Editing a minibinder against Giardia cathepsin B-like CP1

The target is CP1, a cathepsin B-like protease from Giardia intestinalis: MALSLLLAVVCAKPLVSRAELRRIQALNPPWKAGMPKRFENVTEDEFRSMLIRPDRLRARSGSLPPISITEVQELVDPIPPQFDFRDEYPQCVKPALDQGSCGSCWAFSAIGVFGDRRCAMGIDKEAVSYSQQHLISCSLENFGCDGGDFQPTWSFLTFTGATTAECVKYVDYGHTVASPCPAVCDDGSPIQLYKAHGYGQVSKSVPAIMGMLVAGGPLQTMIVVYADLSYYESGVYKHTYGTINLGFHALEIVGYGTTDDGTDYWIIKNSWGPDWGENGYFRIVRGVNECRIEDEIYAVYLD

The starting binder has 78 residues: MSIRERFEEQFRILKYLVRSLEAEVPSDNTEARAYIRRAKNHYIFAKAAFRDGDDDDVEYHLAEVKKNVARAEEAMRQ

Computed backbone of the complex, before any changes:
Amino acid sequence: MALSLLLAVVCAKPLVSRAELRRIQALNPPWKAGMPKRFENVTEDEFRSMLIRPDRLRARSGSLPPISITEVQELVDPIPPQFDFRDEYPQCVKPALDQGSCGSCWAFSAIGVFGDRRCAMGIDKEAVSYSQQHLISCSLENFGCDGGDFQPTWSFLTFTGATTAECVKYVDYGHTVASPCPAVCDDGSPIQLYKAHGYGQVSKSVPAIMGMLVAGGPLQTMIVVYADLSYYESGVYKHTYGTINLGFHALEIVGYGTTDDGTDYWIIKNSWGPDWGENGYFRIVRGVNECRIEDEIYAVYLD
Amino acid sequence: MSIRERFEEQFRILKYLVRSLEAEVPSDNTEARAYIRRAKNHYIFAKAAFRDGDDDDVEYHLAEVKKNVARAEEAMRQ
């Protein structure tokens, strides 16, 4: 009984294994698969807790009229063949962060877009880190560490606002339940809030998404996550192995380009730490709705 | 002329001004470039609001385009 109970606890399924890595590599994917240190000691259940649970999504993609290529191309024509926020706005680039075990990617990606656009628009005179924690803890229409969705997130950032990471630091990296909404900054001073002015959805149109990146900076999206993504090290990701949807993951699109051999890609800022992927970023195939990355794209407008 | 015809005229004028400013502003004038970027974003949202018949949002966004065009022009004179 005691040995069986101990074995049940120890038998929690590892997220990554060398056996699965070999299966992925045997399929000869166009990206480099390995055993990233970030997930070396992570179970599948712990990884699922980092994702948005499917039952926490309302799938309200049609509730806002999408911005189409028609509107975008009036001011972005021609759309350039490449764009990388990191090259165009180096003064605005901040390190990729790590959400930890909390399913808060919806907050990390939204706060990333918010801060990057404020910097690119010159609203912030220097790059400012905004608080994921305040959004996670205080947005009652989202689910804290269990996930969140586009509309309630951007509604919160529009009507309540974000505070700075200096005011409210991220503390849920080791949690699966969100910490309480703070009434004051960590040092006891009053919280200052900075608001978005509104938001809109970009149509499921590759040129529209590309043009919106060029015109206004980073955008928010969401993907379906398959287990092979946890093996990603570098290159242009394409779902290659596994059929089980582990959950949804919200991300920041920061650019696009084409490899020397002609593969179109998006450049994505992740929230799994700077040591995962390409310095905390990854590239993913563009133009085929890979992992649904082109399904629901959100832009924010500021002052 | 109707409110929507007035909007169409404003779109025509502001499109020309924003594109002209973008072409003229030096790449190293980061302040003027930031105001142009704000104007471009408001213009795109204004066009979407106009398509959708949301006249209040059109007026809001067009006012922001004009404000940011003026600020870009001022920053160029610095």

The binder's second helix lies across the site, flanked by its first and third. There the target offers nonpolar side chains (Ile67, Leu75, Met121, Met212, Tyr301) and acidic ones (Glu71, Glu74, Asp303). All structures and outcomes here are computed predictions, untested by experiment. Each variant is made from the template, meaning the best design so far.

1. Do serine in place of Lys15 (first helix) and valine in place of Ile44 (second helix) undermine what the template does well? Result: Yes, predicted binding is far worse, and both are dropped. In the template, Lys15 rests against target Glu74, and Ile44 against target Glu71, Val72 and Met212. Shorter side chains may weaken this packing, but the variant cannot be placed reliably on the target, and neither edit can be blamed alone.

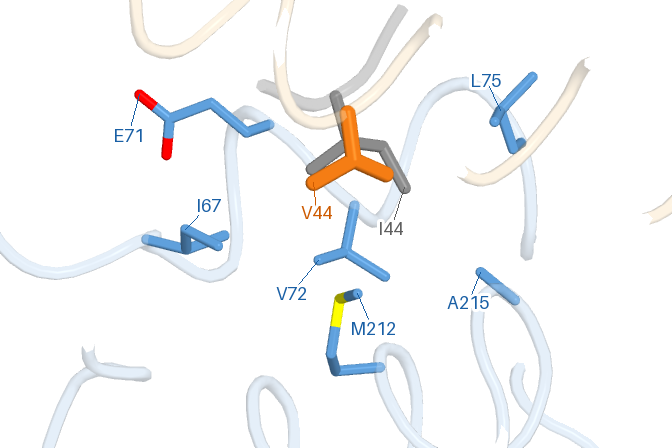
Valine in place of Ile44 near target Val72 and Met212, with the old side chain gray, the new one orange and target residues blue. The close-ups each come from a single predicted structure, whose polar contacts are dashed; a bond that most other predictions lack is treated as absent in the text.

2. Is the variant with glycine in place of Ala34 (second helix) and phenylalanine in place of Asp54 (a loop) worse at binding? Result: No, it is predicted to be better and becomes the template. Position 34 only grazes target Ala120 through Gly122 either way. Asp54 has no lasting partner, whereas phenylalanine lies against target Leu64. This nonpolar contact plausibly helps, though the edits are not separated.

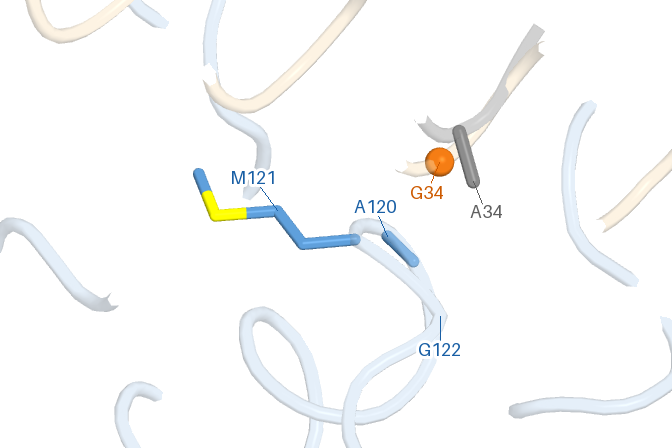
Glycine in place of Ala34, beside target Ala120, Met121 and Gly122.

3. How should methionine in place of Arg51, late in the second helix, rank against the template? Result: Far below it in predicted binding, so arginine stays. Arg51 forms a salt bridge with target Glu71 and hydrogen bonds to the target backbone at Pro65 and Pro66. Methionine, uncharged and lacking a side-chain donor, keeps no steady contact, which likely explains the loss.

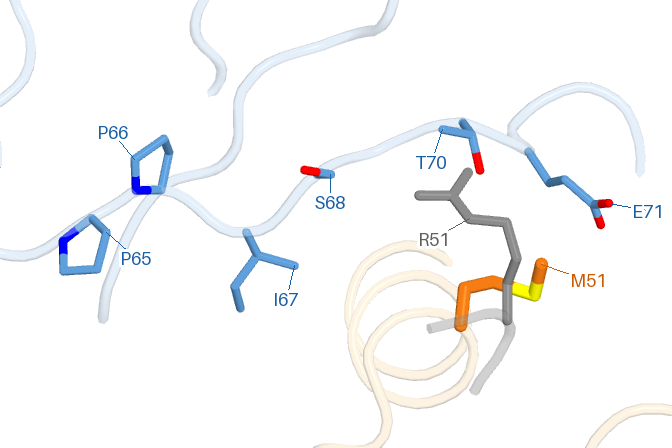
Methionine in place of Arg51, near target Pro65, Pro66 and Glu71.

4. Do alanines in place of Asn41 and Lys47, both in the second helix, improve complementarity? Result: No, modelled binding worsens greatly, and the template stands. Asn41 hydrogen-bonds to target Arg117 and the Ala215 backbone and touches target Met121, while Lys47 lies along target Glu71 and Glu74. Trimming both may remove too much contact surface, but no dependable complex emerges to show which matters more.

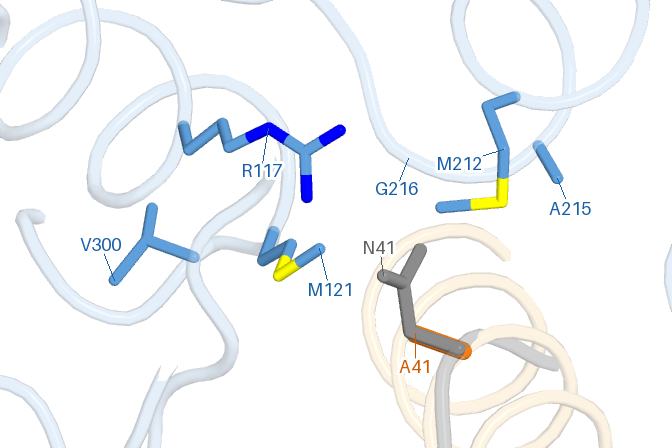
Alanine in place of Asn41, near target Arg117, Met121 and Ala215.

5. Glutamine in place of Tyr60, in the third helix: keep or toss? Result: Either, as predicted binding is about the same; the template keeps tyrosine. The ring leans on target Tyr301, while glutamine finds no regular partner, suggesting that this contact contributes little.

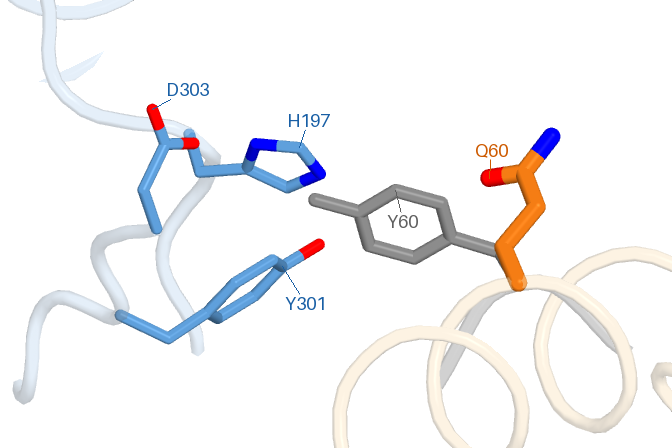
Glutamine in place of Tyr60, near target His197 and Tyr301.

6. Which binds more strongly, the template or a variant with lysine in place of Arg38 and leucine in place of Ile44, both in the second helix? Result: Neither; they are predicted to be equivalent, and the template stays. Lysine preserves the charge and the contacts with target Met121, Ile123 and Asp303, but loses a hydrogen bond to the Met121 backbone. Leucine still meets target Ile67 and Glu71, trading Val72 and Met212 for Leu75. Similar size and chemistry seem sufficient for this pair.

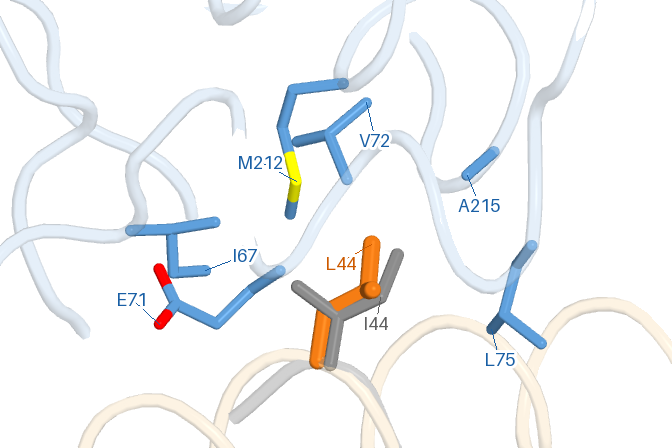
Leucine in place of Ile44, among target Ile67, Glu71 and Leu75.

7. Does glycine in place of Asp52, at the end of the second helix, undermine the template? Result: No, it improves predicted binding and is carried forward. Aspartate sits against target Pro65, which glycine hardly reaches, but binder Phe54 now meets that proline and binder Asp57 meets target Leu64. Glycine's flexibility may let the adjoining loop settle against the target.

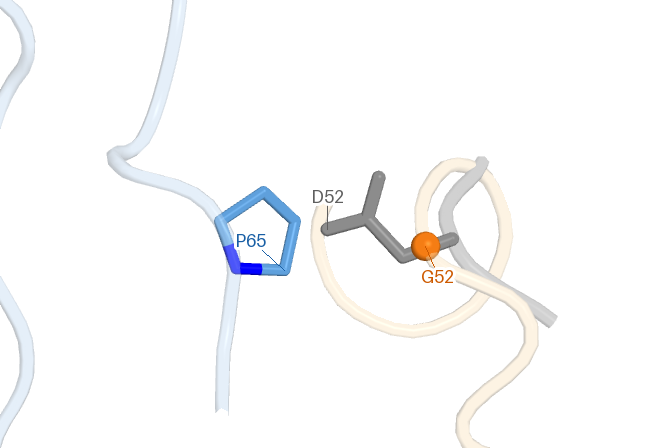
Glycine in place of Asp52, beside target Pro65.

8. Is the variant with threonine in place of Ala48, in the second helix, a worse binder? Result: No, it is computed to be equivalent, and the template is unchanged. Threonine retains alanine's contacts with target Ile67 and Glu71 and adds Pro65. There appears to be room for the larger group, with no clear reward.

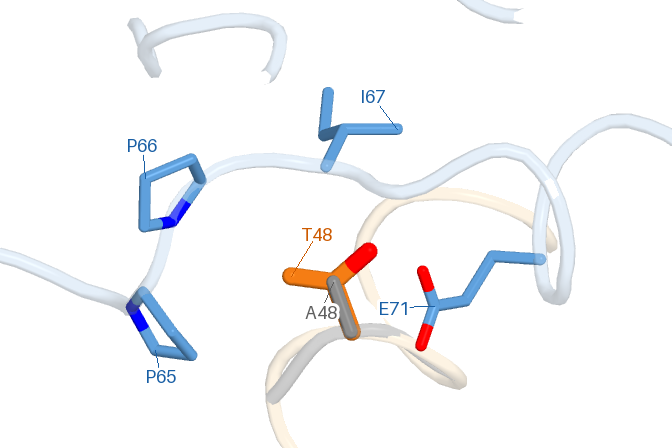
Threonine in place of Ala48, near target Pro65, Ile67 and Glu71.

9. Where should phenylalanine in place of Tyr60 rank? Result: Level with the template in predicted binding, so tyrosine remains. Both rings touch target Tyr301, and the hydroxyl seems dispensable here, consistent with the tolerance for glutamine.

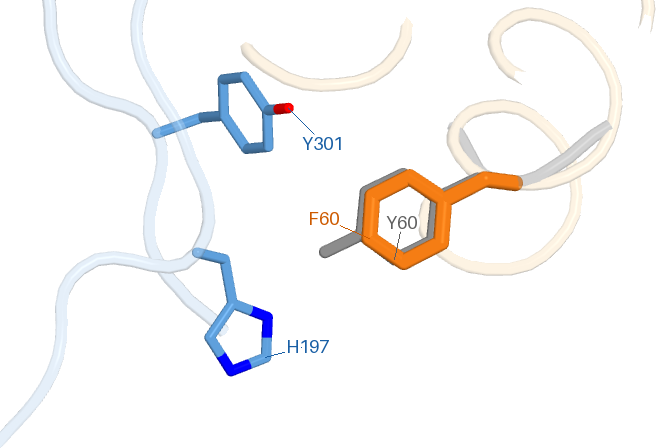
Phenylalanine in place of Tyr60, near target His197 and Tyr301.

10. Does tyrosine in place of Glu64, in the third helix, improve complementarity? Result: Yes, predicted binding improves, and the edit joins the template. Glutamate puts a negative charge near target Asp303. Neutral tyrosine instead rests against that residue and target His197, which also gains a hydrogen bond from binder Tyr60. Relief of repulsion and added packing probably both contribute.

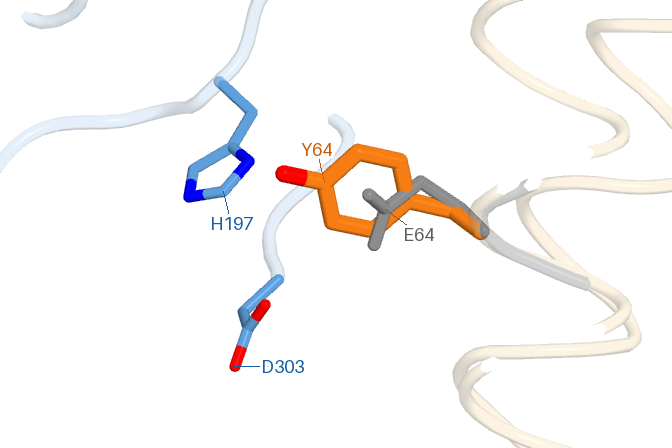
Tyrosine in place of Glu64, beside target His197 and Asp303.

11. Arginine in place of Lys47: keep or toss? Result: Either; expected binding is essentially unaffected, and lysine stays. Both lie along target Glu71 and Glu74. The salt bridge from position 47 to target Glu74 disappears, but binder Lys15 forms one instead, perhaps compensating.

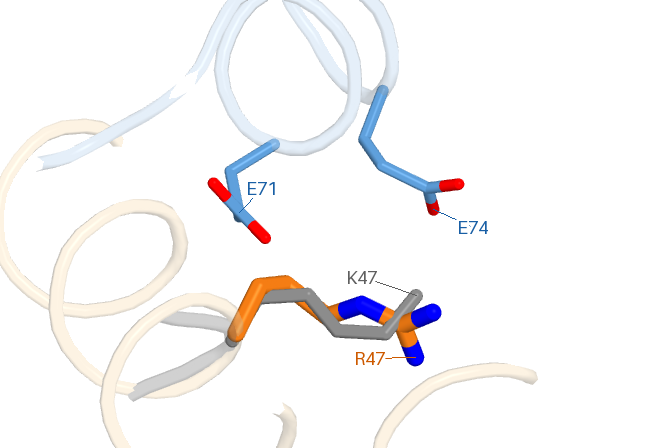
Arginine in place of Lys47, beside target Glu71 and Glu74.

12. Rank histidine in place of Tyr16, in the first helix, against the template: which binds more strongly? Result: Neither; the predictions look equivalent, and the edit is set aside. Neither ring engages the target consistently, so this position probably has little bearing on the interface.

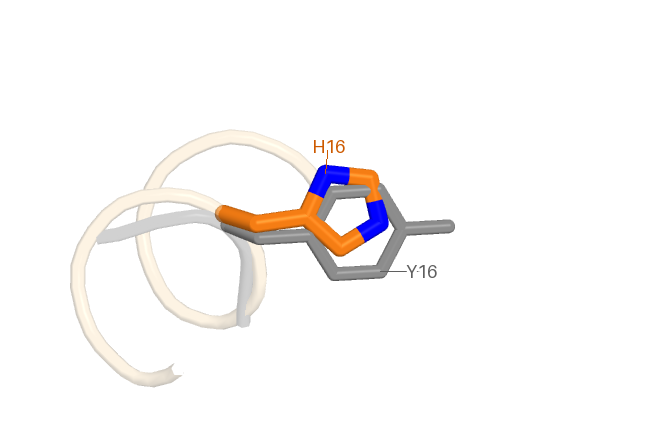
Histidine in place of Tyr16, with no target residue close enough to draw.

13. Do methionine in place of Val18, alanine in place of Tyr43 and threonine in place of Asn68, one per helix, undermine the template? Result: Yes, predicted binding falls sharply, and all are discarded. Position 18 touches target Leu75 either way. Alanine also reaches that leucine, but lacks tyrosine's hydrogen bond and packing with target Glu74. Threonine gives up a faint contact with target Asp303, and binder Arg19 and Arg38 lose hydrogen bonds to the target backbone. Removing Tyr43 is the likeliest cause, though it is not tested alone.

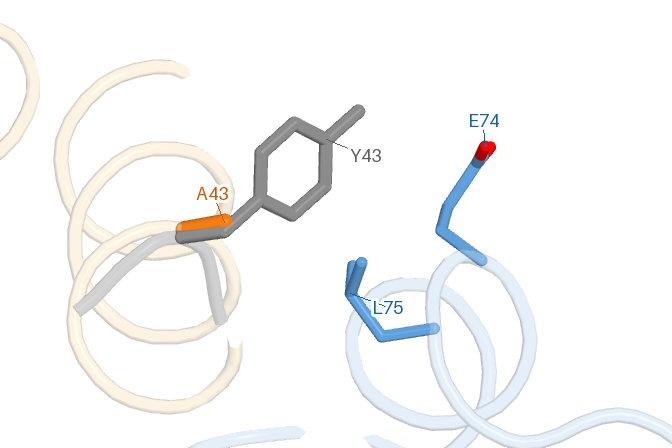
Alanine in place of Tyr43, beside target Glu74 and Leu75.

14. Is the variant with methionine in place of Val18 and tryptophan in place of Ile44 worse at binding? Result: Yes, it is predicted to be worse, and the template holds. Position 18 again keeps its contact with target Leu75. Tryptophan reaches beyond isoleucine's partners to target Leu75, Val76 and Ala215 and hydrogen-bonds to the Glu71 backbone. Yet binder Arg38 and Tyr60 lose hydrogen bonds, and binder Ala48 loses touch with target Glu71. The bulky ring may disturb the surrounding fit, although methionine could share the blame.

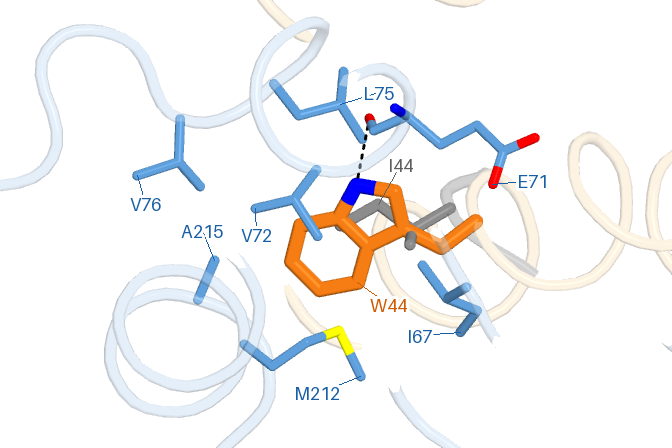
Tryptophan in place of Ile44, among target Glu71, Leu75, Val76 and Met212.

15. How should proline in place of Ala48 be ranked? Result: Level with the template in modelled binding, so alanine is retained. Like threonine, proline adds target Pro65 to the contacts with Ile67 and Glu71, while binder Ile44 loses touch with that glutamate. Proline often disrupts helices, and the contacts do not explain why it is tolerated here.

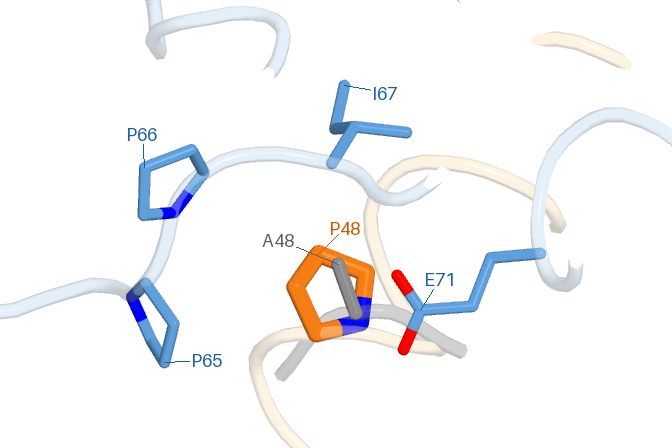
Proline in place of Ala48, near target Pro65, Ile67 and Glu71.

16. Do methionine in place of Lys40, valine in place of Asn41 and threonine in place of Ala48, all in the second helix, improve complementarity? Result: Yes, predicted binding improves, and all are kept. Methionine holds lysine's contact with target Leu75 and adds Ala215. Valine gives up hydrogen bonds to target Arg117 and the Val300 backbone, keeps Met121 and gains Tyr301. Threonine again adds target Pro65. Since threonine alone is neutral in variant 8, nonpolar packing at 40, 41 or both may be responsible, but no edit is isolated here.

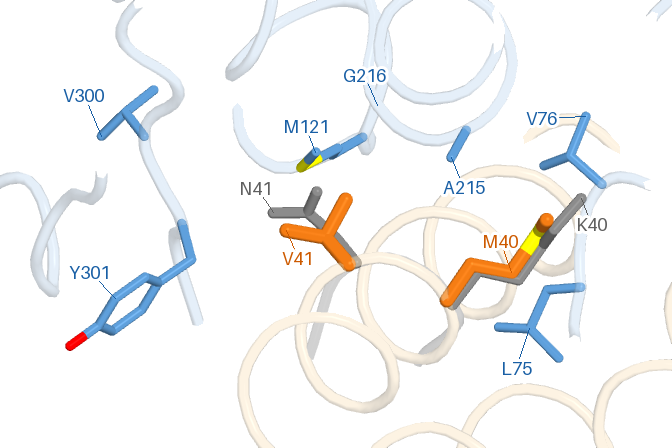
Valine in place of Asn41 and methionine in place of Lys40, near target Leu75, Met121, Ala215 and Tyr301.

Variant 16 is the best design overall, with a confidently modelled interface and far better predicted binding than the start. It carries Gly34, Met40, Val41, Thr48, Gly52, Phe54 and Tyr64: MSIRERFEEQFRILKYLVRSLEAEVPSDNTEARGYIRRAMVHYIFAKTAFRGGFDDDVEYHLAYVKKNVARAEEAMRQ

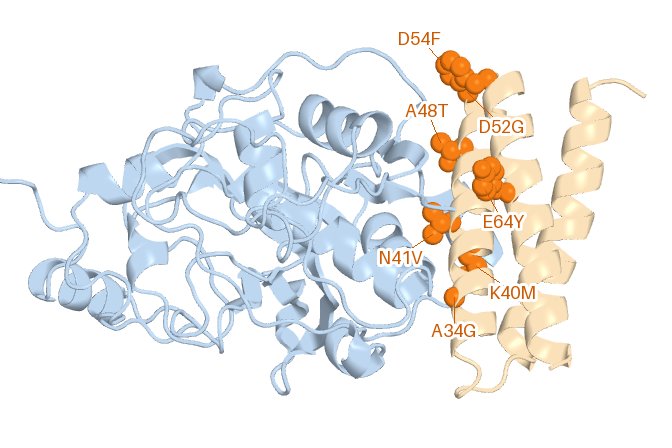
The final complex, with the target pale blue, the binder pale orange and side chains that differ from the start as orange spheres.

The predictions favor a second helix with a nonpolar center: isoleucine or leucine at 44, the unvaried Phe45 against target Ile67 and Tyr301, and Met40 with Val41 facing target Leu75 and Met121. Alongside these, they favor Arg51 for target Glu71 and the nearby backbone and, less certainly, Tyr43 and a long basic residue at 47 for target Glu74. At the edges, they favor Gly52, Phe54 (introduced with Gly34) against target Leu64, and a neutral aromatic at binder position 64. Binder positions 16, 48 and 60 tolerate the replacements tried.

They disfavor losing the binder's Arg51 or placing an acid beside target Asp303. On the evidence of combined edits only, they also disfavor valine or tryptophan at binder position 44, alanine at 43, and alanines at both 41 and 47.